The target is a TNase-like domain-containing protein from Pseudomonadota.

Target sequence: MGPKQKYPRQMLGFFSGLLGILLATTGMSSSAGCPCNYTPAKLIEVIAADTLLLQVANVEETVKVSGIRVPRLESHRVLGEAWCEAEGEKALQALDYARTLLMKASEISIDETERLASGDLLAVVYIDNVSFGQELLYKYLAIETDDTPNWCP

Starting minibinder sequence: DELEEALKNLDAFMDMSFEERQEFQEALFELVMSGKWSEEEFKKMFIKAMPKFDRLVRKLRKELKEELEKRKQ

Predicted starting complex, target first:
């Protein structure tokens, strides 16, 4: 059975059309070289779903996953911010899923790296060429940075 | 109608497992690969574009779902 027949032709057509529009409007279809700086990393520890301890170029770095917010573990609550047990439960789910994805990954890399005032790195994290943060968003284990948290009733 | 079919596609994509989405991304890459660049360089650009594509998918699903709800009123 051929792999290309696993997905309906209409589904592939729909998404290829969306991708084409995106590339045209952002200039990604130009012949210019990729402004890519994928840097290999090794997983040391998953501190939270959005907070990873990675070895990057032989240096241990705390890496925050760019573009997302995650529900917070009770131990990671921020003084003065609302928090509830439902958020904590969701945080444990997100952490478990994050660990599953990261421990199964053959390759981890980061790009679009930015040094935060805290000393942590902010980066887009890739696992086997797929954005790790986007997978959390697809599973409703994260929200976009600009969105309002909705984990509490 | 066309909006309902679009929403079905978006729901199916969003409901995929990590491995299914990875396979789908590879299928998309094969479909849009046109020989414009070296395969390796184009693949790097494709991977970098996918987070933006992912955001577009979620935004479009939200907007279509809202539009279909308005049409039911």
């Amino acid at each position: 059975m051929g792999p290309k027949q696993k997905y309906p032709r209409q589904m592939l057509g729909f998404f290829s059309g969306l991708l084409g529009i995106l590339l045209a409007t952002t200039g990604m279809s130009s012949s210019a070289g990729c402004p890519c700086n994928y840097t290999p990393a090794k997983l040391i520890e998953v501190i939270a779903a959005d907070t990873l301890l990675l070895q990057v170029a032989n240096v241990e770095e705390t890496v925050k996953v760019s573009g997302i917010r995650v529900p917070r573990l009770e131990s990671h609550r921020v003084l003065g911010e609302a928090w509830c047990e439902a958020e904590g439960e969701k945080a444990l789910q997100a952490l478990d899923y994050a660990r599953t994805l990261l421990m199964k990954a053959s390759e981890i890399s980061i790009d679009e790296t930015e040094r935060l005032a805290s000393g942590d790195l902010l980066a887009v994290v890739y696992i086997d060429n797929v954005s790790f943060g986007q997978e959390l968003l697809y599973k409703y284990l994260a929200i976009e940075t600009d969105d309002t948290p909705n984990w509490c009733p | 109608d066309e909006l309902e079919e679009a929403l079905k596609n978006l729901d199916a994509f969003m409901d995929m497992s990590f491995e299914e989405r990875q396979e789908f991304q590879e299928a998309l890459f094969e479909l849009v690969m046109s020989g414009k660049w070296s395969e390796e360089e184009f693949k790097k650009m494709f991977i970098k574009a996918m987070p933006k594509f992912d955001r577009l998918v979620r935004k479009l699903r939200k907007e279509l779902k809202e539009e279909l709800e308005k049409r039911k009123q």

Every structure and binding outcome here is computationally predicted rather than measured.

## Trial 1

What happens when the binder takes the substitutions F13Q and F24L?

The pair is predicted to be very harmful, leaving no reliable pose. Binder F13, in helix 1, originally contacts target F15 and Y138, while F24, in helix 2, meets target Y7, M11, L12 and F15. Losing either ring could weaken this packing. The starting design remains the template, the running best on which each trial builds.

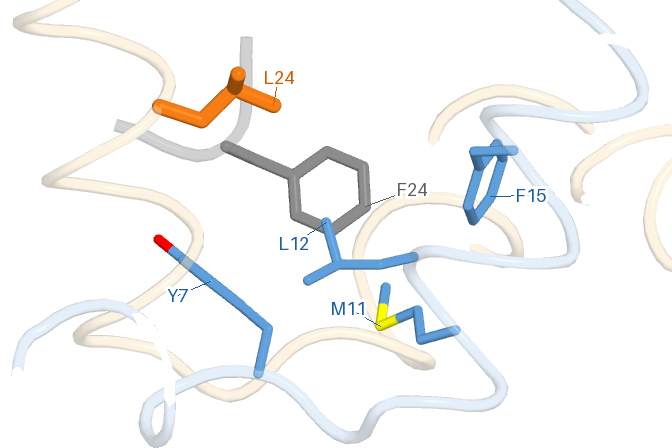
F24L is overlaid on the earlier pose by target Y7, M11, L12 and F15, with the old side chain gray, the new orange and target residues blue. The close-ups each come from a single predicted structure, whose polar contacts are dashed; only those that persist from model to model count as bonds in the text.

## Trial 2

How does the binder fare with L10V and K44R?

Though conservative, they are predicted to be very harmful, and the template stays. Its L10 touches target F14 and F15; its K44, in helix 3, meets target C34 and Y38. Valine may reach too little or arginine fit poorly, but the variant cannot be placed with confidence.

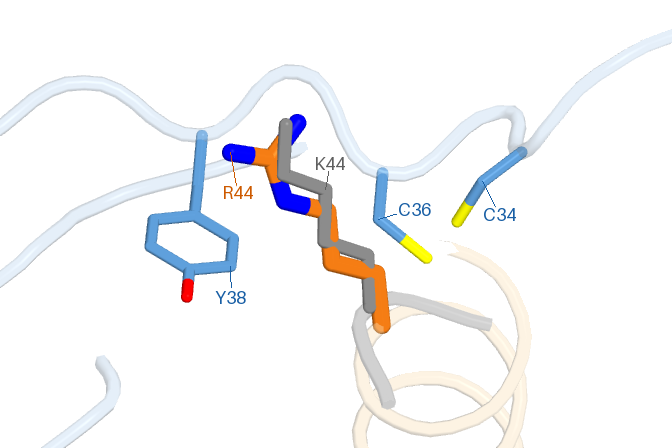
K44R is shown with target C34, C36 and Y38.

## Trial 3

What do N9W and R58Q do together?

The prediction is very harmful, with no dependable pose, so neither is kept. Bulky tryptophan may crowd target F14 and F15, which binder N9 touches. Neutral glutamine cannot reproduce the salt bridge from binder R58 to target E144.

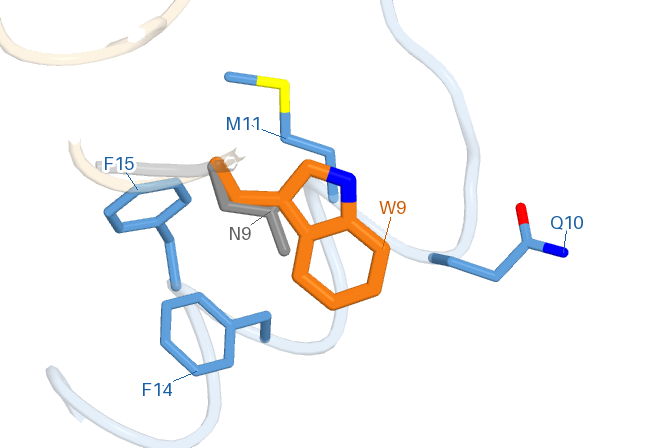
N9W appears beside target Q10, M11, F14 and F15.

## Trial 4

What follows from N9K, F18I and M45R?

They are predicted to be harmless but no improvement, leaving the template unchanged. Binder K9 adds contacts with target Q10 and M11, and R45 trades packing for hydrogen bonds to the target backbone. Binder I18 keeps target V130 and E135 but loses L101 and I127. Gains and losses may cancel.

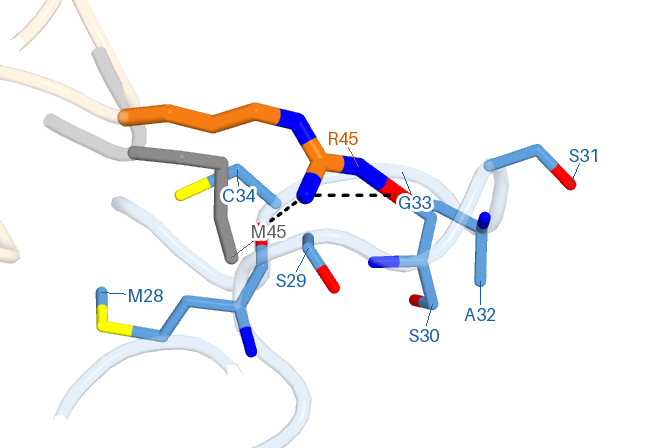
M45R is drawn with target residues M28 through C34.

## Trial 5

How do E20I and K43R compare with the template?

This pair is predicted to be very harmful and is dropped. Binder E20, in helix 2, has a backbone hydrogen bond with target Y7, while binder K43 only grazes target N129. These sparse contacts do not explain why the pose becomes uncertain.

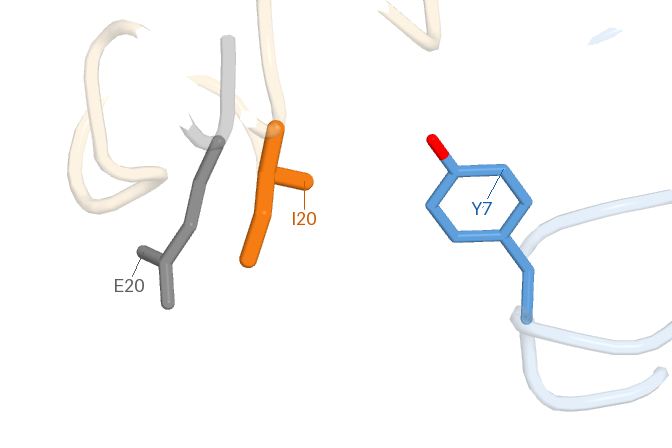
E20I sits beside target Y7.

## Trial 6

What is the effect of R21H with R58D?

It is predicted to be very harmful, so the template stands. Binder R21 and R58 form salt bridges with target E135 and E144, respectively, and both lie against target Y138. No reliable pose emerges, plausibly because histidine is mostly neutral and aspartate would repel glutamate.

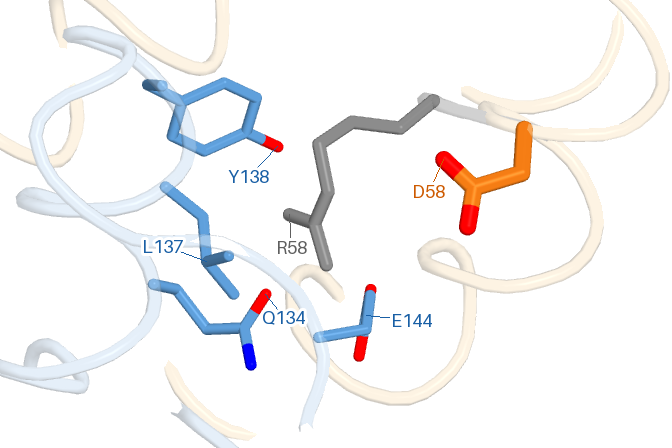
R58D is laid onto the earlier pose near target Q134, L137, Y138 and E144.

## Trial 7

Where do E19T, F24Y and I47V leave the design?

They are predicted to be harmful and are not retained. Binder T19 loses the salt bridge to target K104, and Y24 loses target L12. Binder V47 touches target V130 instead of Y38, Y126 and N129. The whole pose shifts, further obscuring each substitution's part.

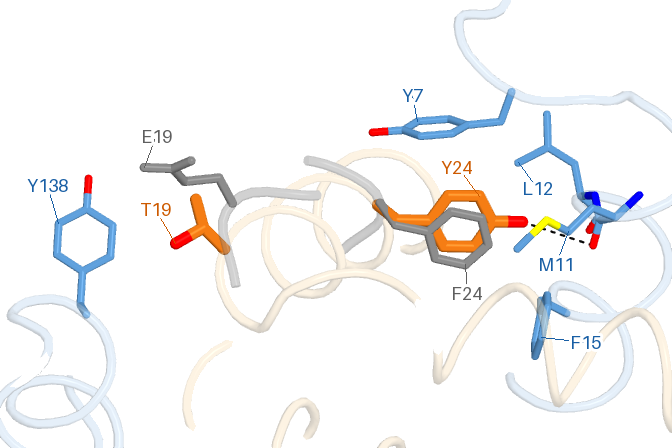
F24Y and E19T are shown with target Y7, M11, L12 and F15, the old binder overlaid on the new pose.

## Trial 8

What does M45R do alone?

It is predicted to be very helpful and enters the template. In helix 3, methionine rested against target loop residues M28, C34 and P35. Arginine hydrogen-bonds to the backbone of target A32 and contacts G33 and C34. Loops often expose carbonyl oxygens, which probably suits this long hydrogen-bond donor. In trial 4, N9K, F18I or both apparently offset the benefit.

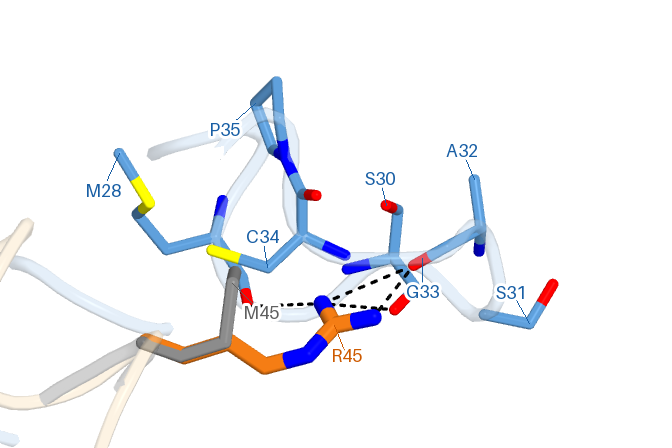
M45R appears with target M28, S30, A32, G33, C34 and P35.

## Trial 9

How does F18M affect the new template?

The substitution is predicted to be harmful, so F18 stays in helix 2. Both side chains contact target L101, I127, V130 and E135, though hydrogen bonds to the target backbone at N129 and C34 disappear elsewhere. A rigid ring may fill this largely nonpolar site better than flexible methionine or the smaller isoleucine of trial 4.

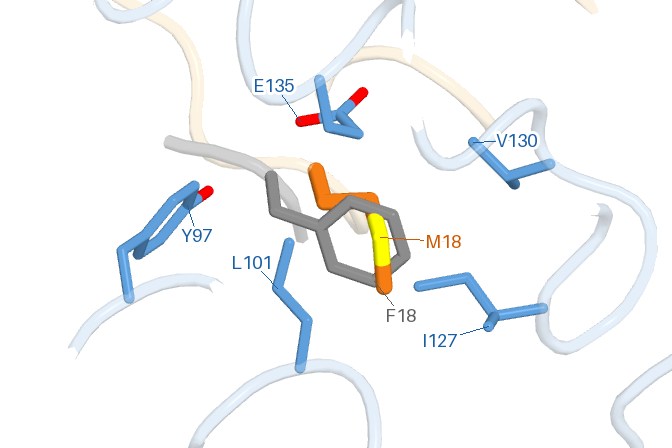
F18M is shown among target Y97, L101, I127, V130 and E135.

## Trial 10

What comes of I47P, P51E and K52E, all in helix 3?

Together they are predicted to be helpful, and all carry forward. Binder P47 keeps contact with target Y38, Y126 and N129, as E52 does with target L22. Binder E51 still meets target Q134 and adds S131 and a hydrogen bond to Y126, despite the target's negative E112 nearby. That bond may contribute, as may moving the helix-bending proline, but neither is isolated.

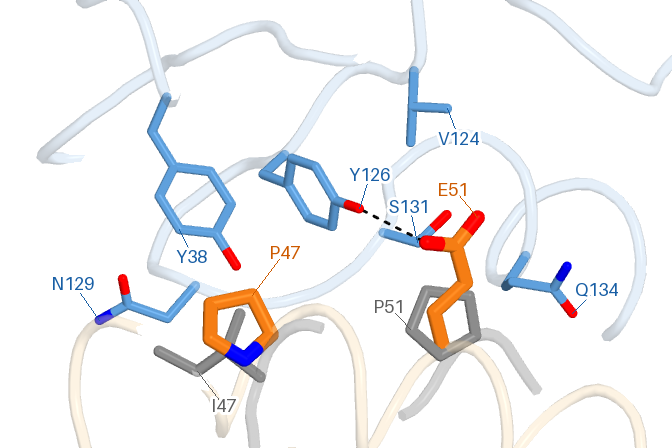
P51E and I47P are drawn with target Y38, Y126, N129, S131 and Q134.

## Trial 11

What if R21L accompanies E51Q?

The combination is predicted to be very harmful and is discarded, with no trustworthy pose. Leucine cannot form the salt bridge to target E135. Glutamine could in principle still hydrogen-bond to target Y126, but its separate effect is unknown.

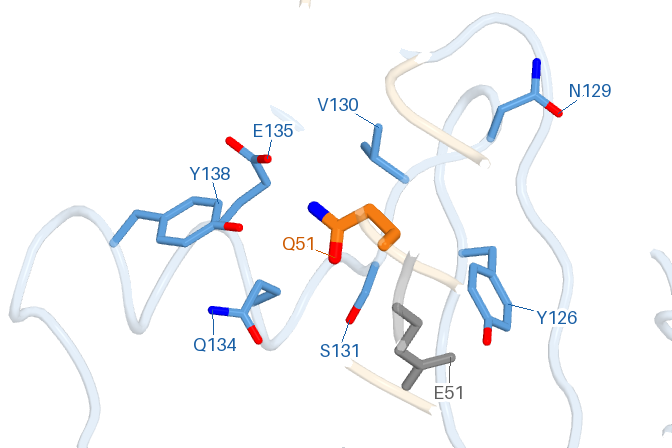
E51Q appears near target Y126, S131 and Q134.

## Trial 12

How does the design respond to E20I and E51S?

A very harmful effect is predicted, and the template holds. Binder position 20 only brushes the target before and after. Serine at 51 loses the hydrogen bond to target Y126 and scarcely reaches S131 and Q134, suggesting it is too short. However, helix 1 also loses contacts, and E20I may share responsibility.

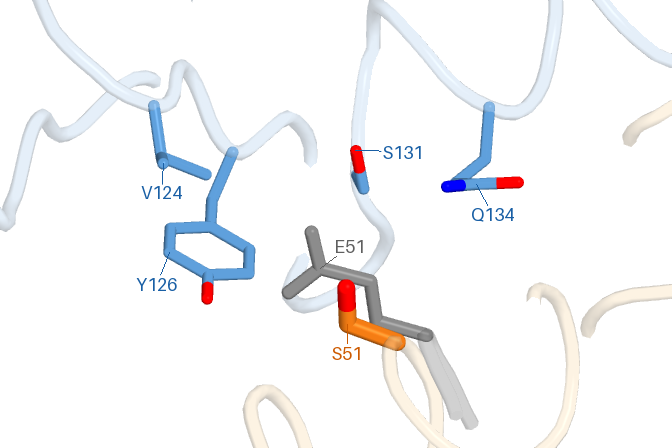
E51S is shown with target V124, Y126, S131 and Q134.

## Trial 13

What results from F24M and W37L?

They are predicted to be helpful and join the template. Binder M24 keeps target Y7, M11 and F15, loses L12 and gains a backbone hydrogen bond with Y7. In a binder loop, W37 only skimmed target M28, and L37 makes no steady contact. Flexible methionine may settle better here, though either substitution could supply the gain.

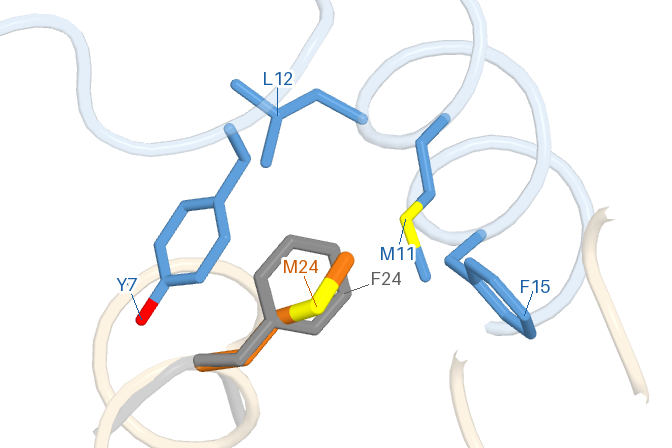
F24M sits among target Y7, M11, L12 and F15.

## Trial 14

How do Q22A, M24F and E51P fare?

The trio is predicted to be very harmful and is set aside without a credible pose. Alanine cannot make binder Q22's hydrogen bond to the backbone of target D128, nor proline binder E51's to target Y126. A second proline near binder P47 may also distort helix 3. The share due to M24F is unclear.

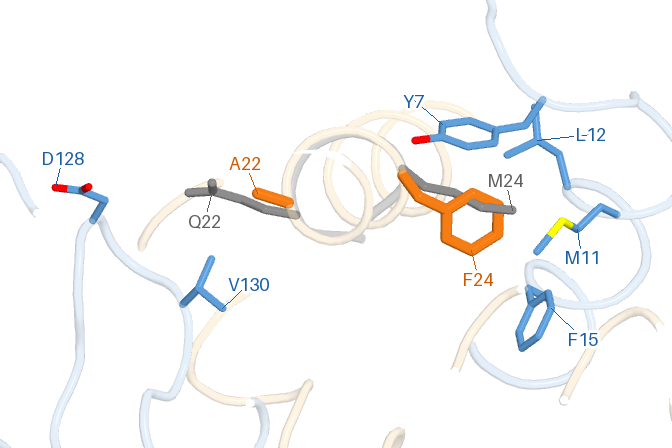
M24F and Q22A are drawn with target Y7, M11, F15, D128 and V130.

## Trial 15

What do L31F and F46I bring?

They are predicted to be harmful, so the template is unchanged. Binder position 31 remains marginal, just reaching target S16. Binder F46 contacts target N129 and V130, whereas isoleucine keeps only N129. Binder K48 also loses its salt bridge to target D111, suggesting that helix 3 sits less snugly.

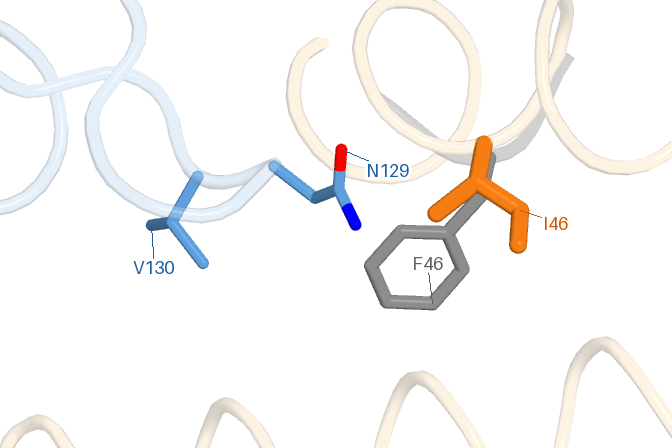
F46I appears beside target N129 and V130.

## Trial 16

What happens with M24F and P47R?

This pairing is predicted to be very harmful and is not adopted. Binder F24 regains target L12, and R47 keeps proline's partners while adding hydrogen bonds to target Y38, S109, N129 and the D128 backbone. These gains do not explain the outcome. Losses elsewhere, including binder Q22's bond to that same backbone, may matter more.

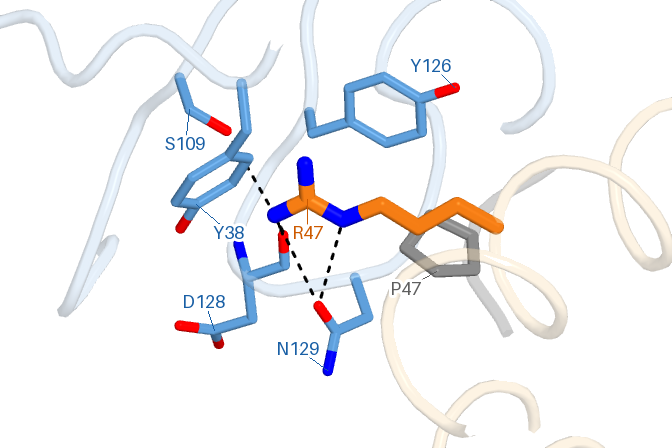
P47R is shown with target Y38, S109, Y126, D128 and N129.

## Trial 17

What does R21M do by itself?

It is predicted to be very harmful, leaving the pose unresolved, so R21 stays. Arginine pairs with target E135 and rests against Y138, despite the target's positive K139 nearby. Methionine is long but uncharged, which suggests that the salt bridge matters. The histidine and leucine variants in trials 6 and 11 fit this reading.

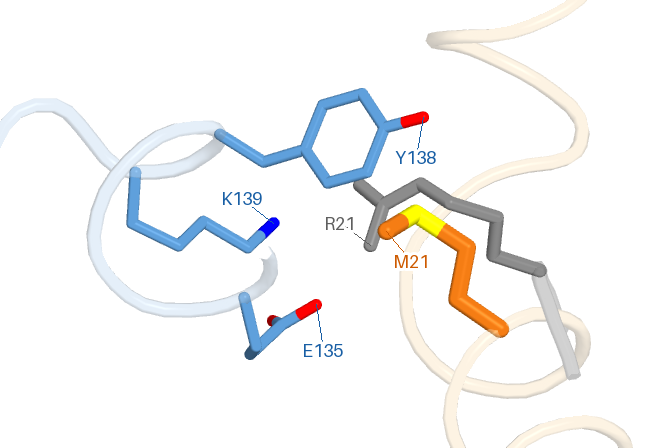
R21M is overlaid on the earlier pose by target E135, Y138 and K139.

## Trial 18

How do F13I and D54Q affect the binder?

They are predicted to be very harmful, and neither is kept. Binder I13 still touches target F15. Binder Q54 stays against target Q134 and Y138, but replaces aspartate's side-chain hydrogen bond to Y138 with a backbone one and adds a bond to E135. Neighboring binder F53 loses target L18 and L22, so disturbed packing may contribute.

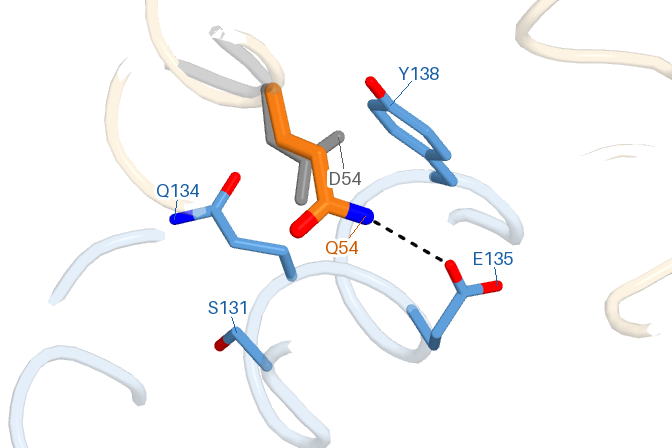
D54Q is drawn with target S131, Q134, E135 and Y138.

## What the predictions favor

The best design is the template from trial 13, carrying F24M, W37L, M45R, I47P, P51E and K52E. Together these are predicted to be very helpful relative to the start.

Final sequence: DELEEALKNLDAFMDMSFEERQEMQEALFELVMSGKLSEEEFKKRFPKAMEEFDRLVRKLRKELKEELEKRKQ

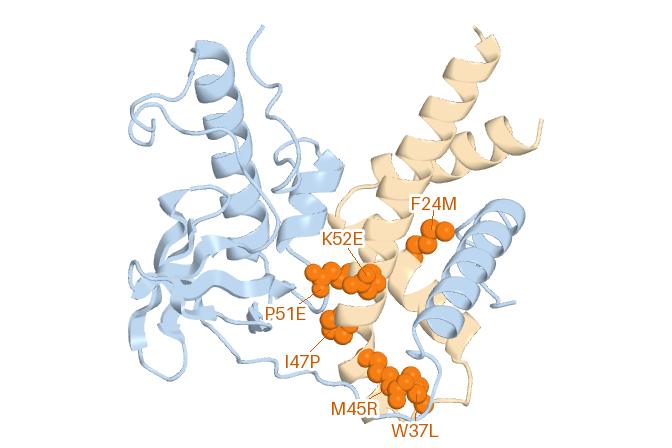
The final complex has the target in pale blue, the binder in pale orange and side chains differing from the start as orange spheres.

Single substitutions give the clearest guidance. The predictions favor arginine at binder position 21 facing target E135, arginine at 45 donating hydrogen bonds to the target's loop backbone, and an aromatic ring at 18 against target L101, I127 and V130.

Combined substitutions more tentatively favor binder M24 against target Y7, M11 and F15, binder F46 against target N129 and V130, and binder P47 alongside E51, which hydrogen-bonds to target Y126. In the final model, nonpolar binder L10, F13, L28 and F53 cover the target helix around F15. Binder K48 and R58 pair with acidic target residues, and binder D54 hydrogen-bonds to target Y138.

The predictions argue against removing the charge at binder position 21 and, less certainly, removing it at 58, shortening the side chain at 51 or placing arginine at 47, even though it adds hydrogen bonds.